Biochemist: How does a binder cover a greasy patch of methionine, isoleucine and phenylalanine while accommodating the glutamates and lysines around it? That is the problem posed by this helix-turn-helix transcriptional regulator from Enterobacterales.

The target sequence: MSIDYAKKLLLIRKSEKLTQQEFADLTGISLSTIKKYETGHQPAGASTMESVIQAEKFKKYAMWLTINETFESAGQISPPLSPDGQENKTSSQSERKIG

The starting 78-residue minibinder: SLEEERRYSDFLTWKEIGRIFVTYILENAGLAEKIDEFLAKFDKGMDAVYEENRDKISDEILEGALKELFAKVLAALQ

The predicted pose of the binder on its target:
């Protein structure tokens, strides 16, 4: 499968400067599940993405998280951080982009 | 079968993701009164994709369907 939603969730959490516990509290996803996503033990699926985008704080990332698109005039953005360094734009991260 | 039930459950989850998109975009555009109309059209489109692809439903197919239907919503707002 070419989509890596778990890495995108990590980017959201880091960009918002949240702990794993704070992210769990805001999304309703258990702390143990978040840890599994971030260590690569479990892939994140559609139900996880739904939980994240239902949270008001992360709703602005919904389009980027799920379909890798942005629409800034409608308030839909991507997080500014990359997992491995500075990034002016998330579309050029890793390039193993998993659709 | 259990596999068919799982695929349908995944479909319903992706459909809900798309409904969140539609609602968000219309609220942001000040068109909240049109939400039910657009959701009905979106639901019909997603349901058709599911029925046409039942045996091969996957995250990739559902993501693609969502992108196409969302593009139509955006076009209708232009």
């Amino acid at each position: 499968m070419s989509i890596d939603y778990a890495k995108k969730l990590l980017l959201i959490r880091k960009s918002e400067k949240l702990t794993q516990q704070e992210f769990a509290d805001l999304t309703g996803i258990s702390l143990s599940t978040i840890k599994k996503y971030e260590t690569g033990h479990q892939p994140a699926g559609a139900s996880t993405m739904e939980s994240v985008i239902q949270a008001e704080k992360f709703k602005k990332y919904a389009m980027w998280l799920t379909i890798n698109e942005t629409f800034e005039s409608a308030g839909q953005i991507s997080p500014p951080l990359s997992p491995d360094g500075q990034e002016n734009k998330t579309s050029s991260q890793s390039e193993r982009k998993i659709g | 079968s259990l596999e068919e039930e799982r695929r349908y459950s995944d479909f319903l989850t992706w459909k809900e993701i798309g409904r969140i998109f539609v609602t968000y975009i219309l609220e942001n555009a000040g068109l909240a009164e049109k939400i039910d109309e657009f959701l009905a059209k979106f639901d019909k489109g997603m349901d058709a994709v599911y029925e046409e692809n039942r045996d091969k439903i996957s995250d990739e197919i559902l993501e693609g369907a969502l992108k196409e239907l969302f593009a139509k919503v955006l076009a209708a707002l232009q």

Structural biologist: The binder meets that patch with its first and third helices. Every structure, gain, loss and tie I describe is a computational estimate rather than a measurement. Each variant is compared with the working design, the best so far.

Biochemist: Binder Asp10, in helix 1, has no steady target contact. How would binding shift with Asp10Leu?

Structural biologist: It would probably strengthen greatly, and this becomes the working design. Leucine only grazes target Ala46, so removing a charge beside a nonpolar surface may matter more than added packing.

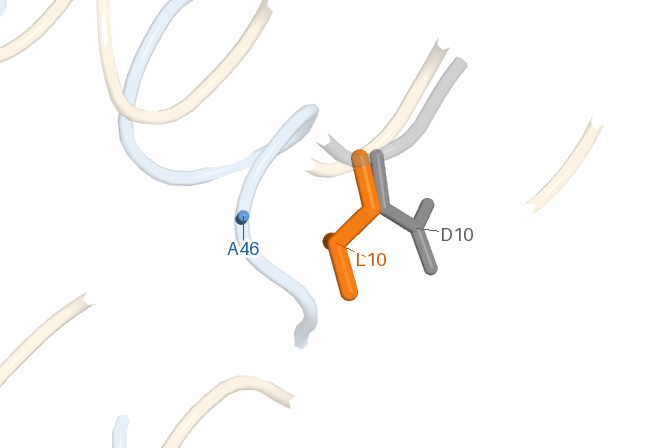
Asp10Leu near target Ala46, with the old side chain gray, the new one orange and target residues blue. These views use one predicted model apiece and draw its polar contacts as dashes; the description keeps to bonds found in a majority of the models.

Biochemist: Leu10Glu replaces that light touch on target Ala46 with an acid. Better, worse or tie?

Structural biologist: Far worse, by prediction. Glutamate finds no lasting partner, and binder Thr13 loses target Glu50. Both acids trail leucine, suggesting that negative charge is unwelcome here.

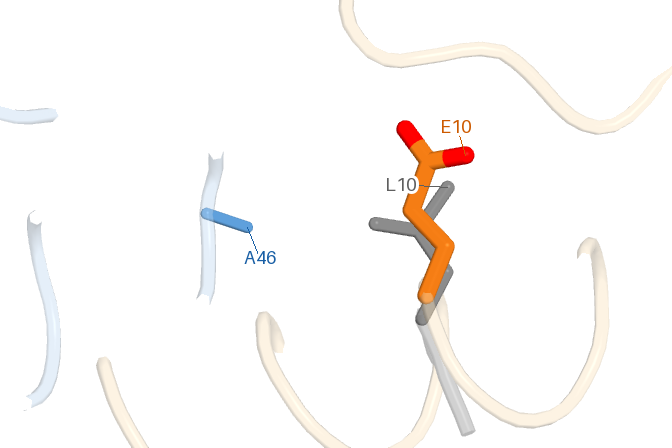
Leu10Glu beside target Ala46.

Biochemist: In helix 3, binder Glu60 hydrogen-bonds to the backbone of target Met1. Would you expect Glu60Asp to help?

Structural biologist: No, predicted engagement is about the same, so Glu60 stays. The shorter acid loses that bond, which therefore seems dispensable.

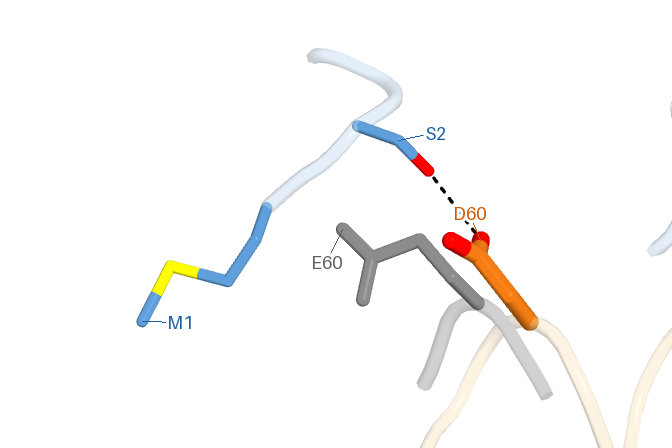
Glu60Asp with target Met1 and Ser2.

Biochemist: What happens to binding if Glu60Phe replaces that same hydrogen-bonding side chain with a ring?

Structural biologist: It would likely weaken sharply. Phenylalanine has no steady target contact, but neither does aspartate, so contacts don't explain this. An exposed hydrophobic ring may be the cost.

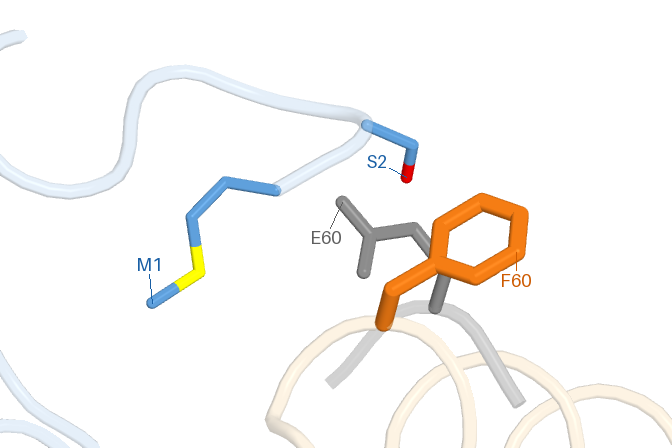
Glu60Phe with target Met1 and Ser2.

Biochemist: Binder Phe70, also in helix 3, rests on target Met63. Changing it along with Glu60, how would you tag Glu60Leu + Phe70Pro?

Structural biologist: Far worse, with no reliable predicted complex. Proline probably disrupts the helix besides removing the ring, though the leucine may share the blame.

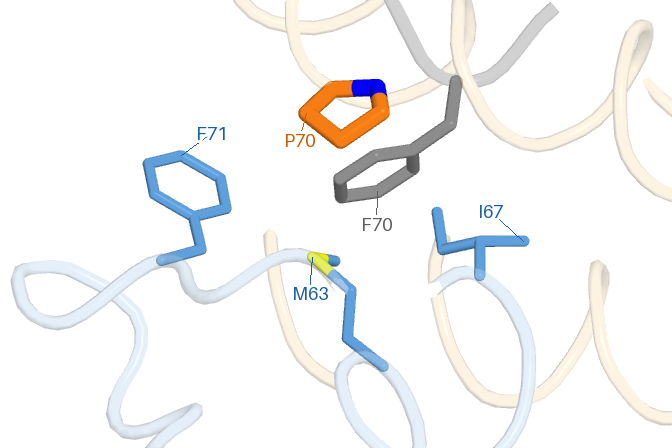
Phe70Pro with target Met63, Ile67 and Phe71.

Biochemist: Binder Trp14, in helix 1, lies against target Ala46 and Met49. Should Trp14Ile help?

Structural biologist: No, it should hinder engagement severely. The binder's placement becomes uncertain; presumably a small, branched side chain cannot replace the broad indole surface.

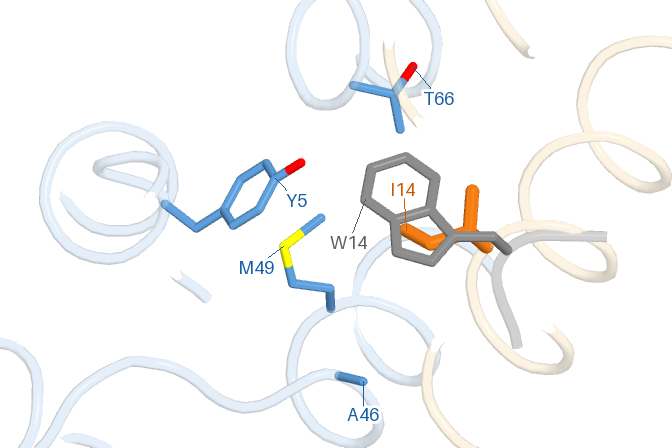
Trp14Ile among target Tyr5, Ala46, Met49 and Thr66.

Biochemist: Binder Ile17, in helix 1, contacts target Met49, Glu50, Ile53 and Thr66, while binder Leu74, in helix 3, meets target Phe71. How would Ile17Ser + Leu74Lys shift binding?

Structural biologist: It would probably strengthen, and both substitutions carry forward. Serine keeps target Met49 and lysine keeps Phe71. Binder Asp59 gains packing and a backbone hydrogen bond with target Ile3, and binder Glu16 escapes close repulsion with target Glu50, though some other contacts lapse. The interface may be resettling, and neither substitution can take sole credit.

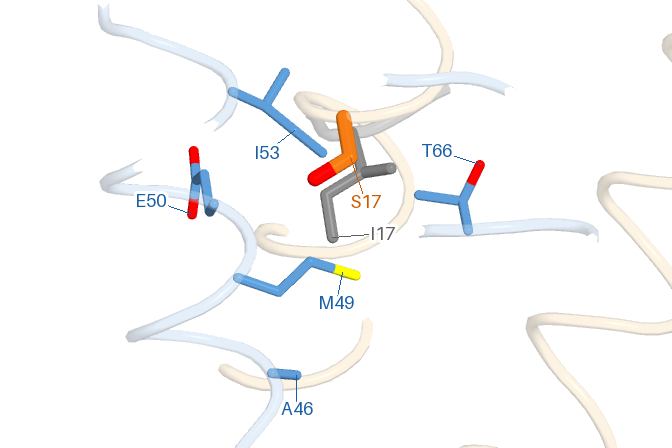
Ile17Ser among target Ala46, Met49, Glu50, Ile53 and Thr66.

Biochemist: Binder Trp14 now leans on target Thr66. Is Trp14Tyr better, worse or level?

Structural biologist: Much worse, as computed. Tyrosine hydrogen-bonds to target Tyr5, while binder Glu16 loses target Glu50. A new polar bond apparently cannot repay the lost indole packing.

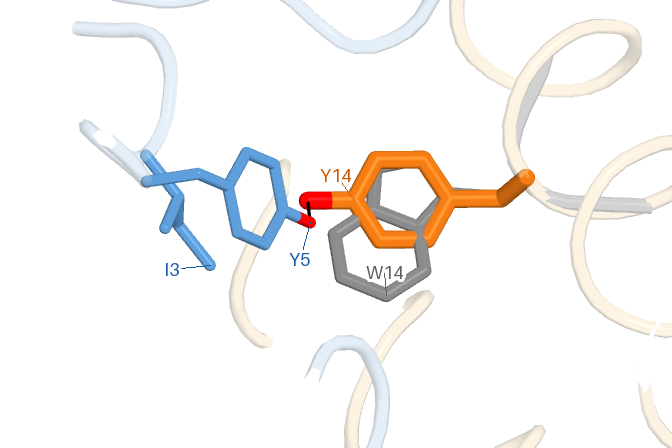
Trp14Tyr near target Ile3 and Tyr5, with the old binder laid onto the new pose.

Biochemist: Binder Phe70 now nestles among target Met63, Ile67 and Phe71. Would Phe70Tyr aid engagement?

Structural biologist: No, I expect a large loss. Only the Ile67 contact survives, probably because a hydroxyl is awkward to bury among nonpolar side chains.

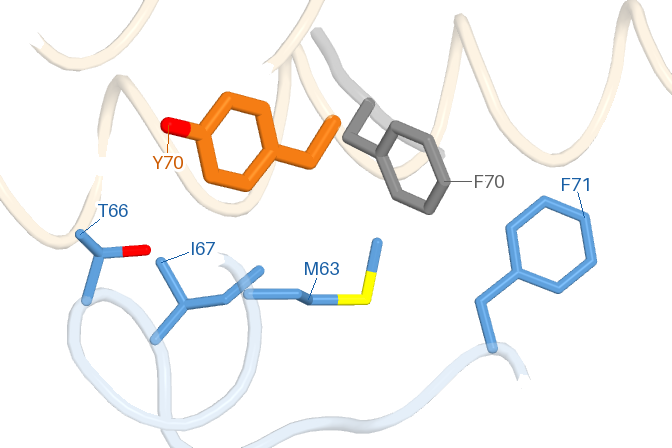
Phe70Tyr with target Met63, Thr66, Ile67 and Phe71.

Biochemist: Binder Glu16 sits against target Glu50, and binder Leu77, ending helix 3, brushes target Phe71. Which way would Glu16Asp + Leu77Pro move binding?

Structural biologist: It would likely weaken. Aspartate brings its charge close to target Glu50, proline makes no steady contact, and binder Lys74 loses target Phe71. Repulsion, a frayed helix end or both could be responsible.

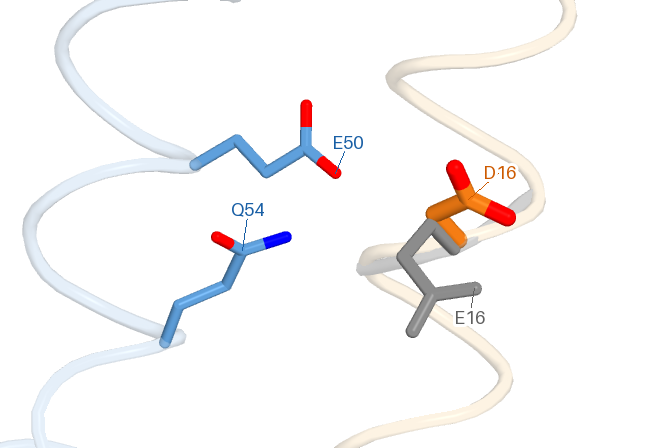
Glu16Asp beside target Glu50 and Gln54.

Biochemist: Binder Ile25, in helix 1, fits against target loop residues Phe71, Ala74 and Gln76. Your verdict on Ile25Tyr?

Structural biologist: Far worse in the prediction, with no trustworthy docking arrangement. The longer ring may not fit beneath that loop.

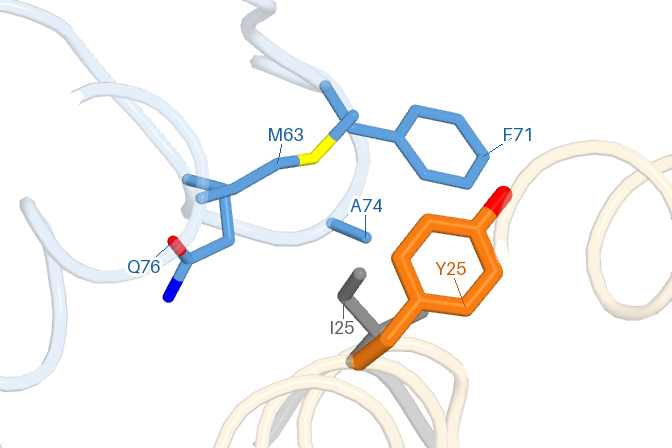
Ile25Tyr laid onto the earlier design's pose, with target Met63, Phe71, Ala74 and Gln76.

Biochemist: Nearby, binder Asn28 touches target Ala74 and hydrogen-bonds to its backbone. Would you expect Asn28Met to help?

Structural biologist: No, it should hurt considerably. Methionine still touches Ala74 but lacks the amide, so the missing hydrogen bond is a plausible cause.

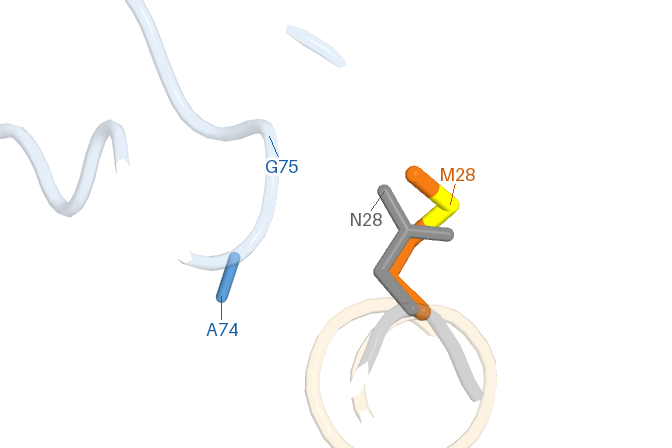
Asn28Met beside target Ala74 and Gly75.

Biochemist: Binder Trp14 covers target Thr66, and binder Phe70 covers target Met63, Ile67 and Phe71. How would binding respond to Trp14Tyr + Phe70Tyr?

Structural biologist: It would probably fall steeply, and no convincing complex emerges. Each substitution is unfavorable alone, and neither seems to rescue the other.

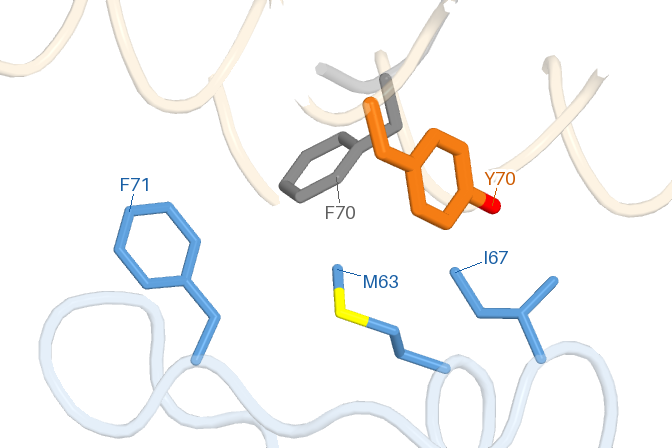
Phe70Tyr in the paired variant, with target Met63, Ile67 and Phe71.

Biochemist: Binder Phe21, in helix 1, presses on target Ala62, Met63 and Ile67. Better, worse or tie for Phe21Thr?

Structural biologist: Better, by prediction, so it joins the working design. Threonine retains target Ala62 and Met63. Binder Trp14 gains target Tyr5 and Ala46, and binder Leu66 moves from target Ile67 to Thr66. A smaller residue may let its neighbors seat better, even though binder Asn28 loses its hydrogen bond and binder Phe70 loses target Phe71.

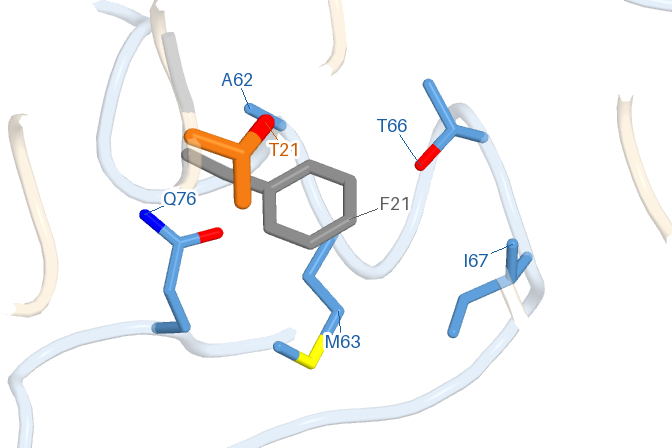
Phe21Thr among target Ala62, Met63, Thr66, Ile67 and Gln76.

Biochemist: With binder Leu10 skimming target Ala46 and binder Leu66 on target Thr66, should Leu10Tyr + Leu66Ala help?

Structural biologist: No, it should hinder engagement greatly. Tyrosine settles against target Ala46, but alanine merely grazes target Ile67, and binder Trp14 trades packing for a hydrogen bond with target Tyr5. Lost leucine bulk in helix 3 could be the cost, though the two effects cannot be separated.

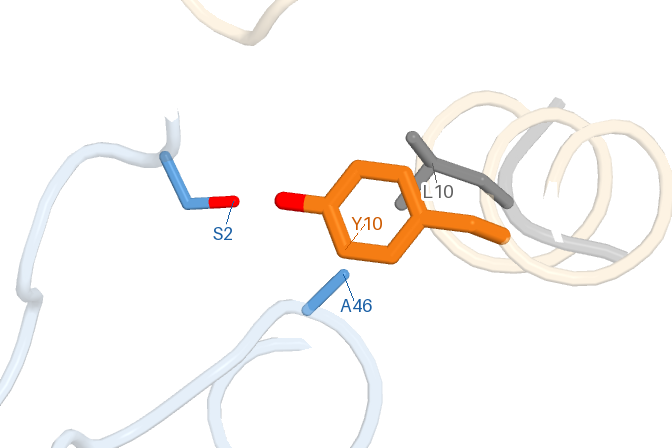
Leu10Tyr near target Ser2 and Ala46.

Biochemist: Binder Asn28 still meets target Ala74, and binder Phe70 meets target Met63 and Ile67. What would Asn28Tyr + Phe70Asp do to binding?

Structural biologist: It would likely weaken drastically, leaving no dependable placement. An acid facing that greasy patch is a reasonable suspect, but the tyrosine may also crowd the loop.

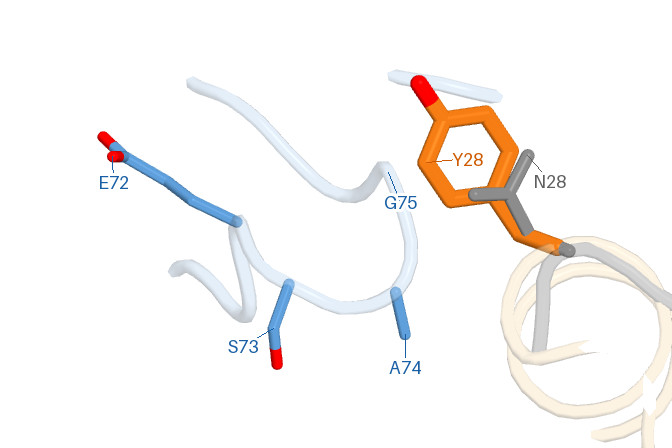
Asn28Tyr laid onto the earlier design's pose, with target Glu72, Ser73, Ala74 and Gly75.

Biochemist: Binder Ser17 now lightly touches target Met49, Glu50, Ile53 and Thr66; binder Glu63, in helix 3, lies on target Ile67. How would you label Ser17Ile + Glu63Ile?

Structural biologist: A predicted tie, so the working design stands. Binder Ile17 presses against target Met49 and Glu50, while binder Ile63 skims target Tyr5, Thr66 and Ile67. Losses may offset any gain: binder Trp14 leaves target Met49, and binder Thr21 leaves target Met63.

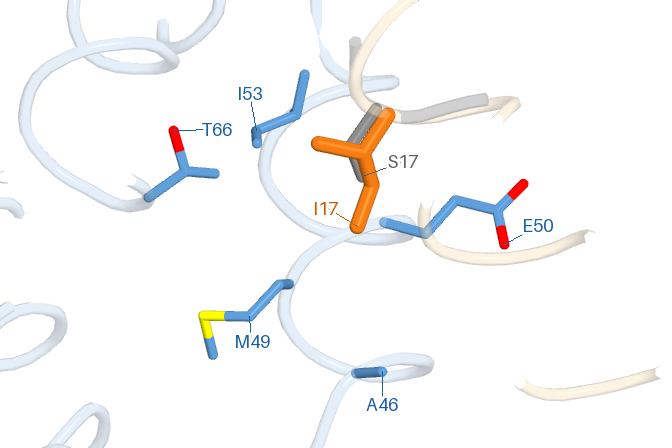
Ser17Ile among target Ala46, Met49, Glu50, Ile53 and Thr66.

Biochemist: From those same serine and glutamate contacts, would Ser17Ile + Glu63Val help?

Structural biologist: No, modelled engagement seems unaffected, and neither substitution is kept. The new side chains touch the same residues as in the previous variant. Binder Trp14 again loses target Met49, and binder Lys74 loses target Met63, suggesting another even trade.

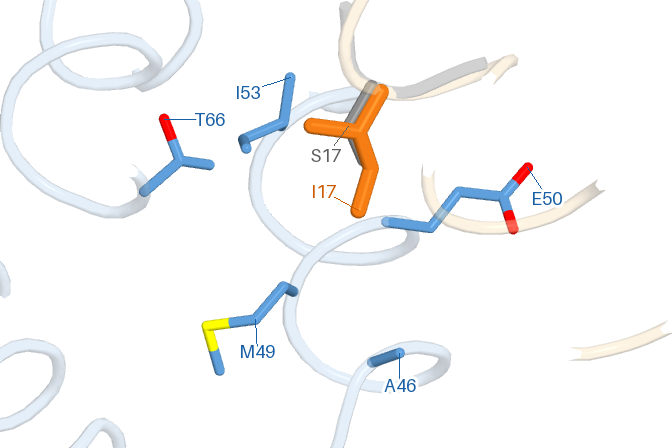
Ser17Ile in the valine-containing variant, with target Ala46, Met49, Glu50, Ile53 and Thr66.

Biochemist: Which design ranks highest overall?

Structural biologist: The one carrying Asp10Leu + Ile17Ser + Phe21Thr + Leu74Lys, predicted to be far better than the start, with a confidently modelled interface.

Its sequence: SLEEERRYSLFLTWKESGRITVTYILENAGLAEKIDEFLAKFDKGMDAVYEENRDKISDEILEGALKELFAKVKAALQ

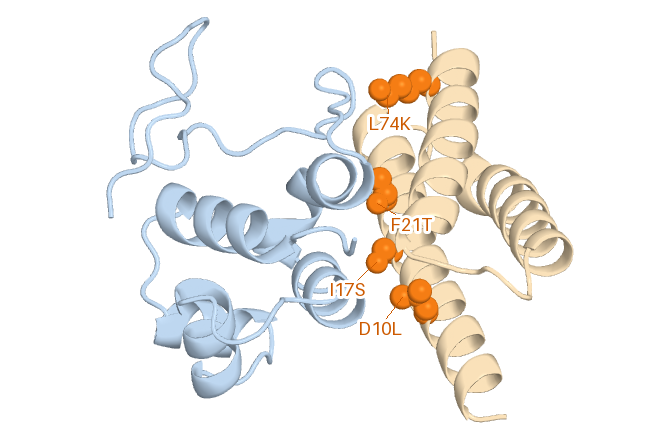
The whole complex, with the target pale blue, the binder pale orange and side chains differing from the start as orange spheres.

Biochemist: So what does this target want from a binder?

Structural biologist: The predictions favor two aromatic anchors: binder Trp14 against target Tyr5, Ala46, Met49 and Thr66, and binder Phe70 against target Met63 and Ile67. Along the target loop around Ala74, they favor the binder's compact Ile25 and polar Asn28.

Elsewhere on the binder, they prefer leucine at 10 and threonine over phenylalanine at 21, while 17 seems to tolerate serine or isoleucine. Leu66 and Lys74 look worth keeping, although the evidence comes from paired substitutions. That lysine suits the patch's mixed edge, laying its carbon chain on target Met63 and Phe71, forming a salt bridge with target Glu69 and hydrogen-bonding to the backbone of target Thr70.

The predictions disfavor acids at binder position 10, isoleucine at 14, methionine at 28, phenylalanine at 60 and probably proline in helix 3. They also disfavor tyrosine at 14, 25 or 70, even where the swap looks conservative.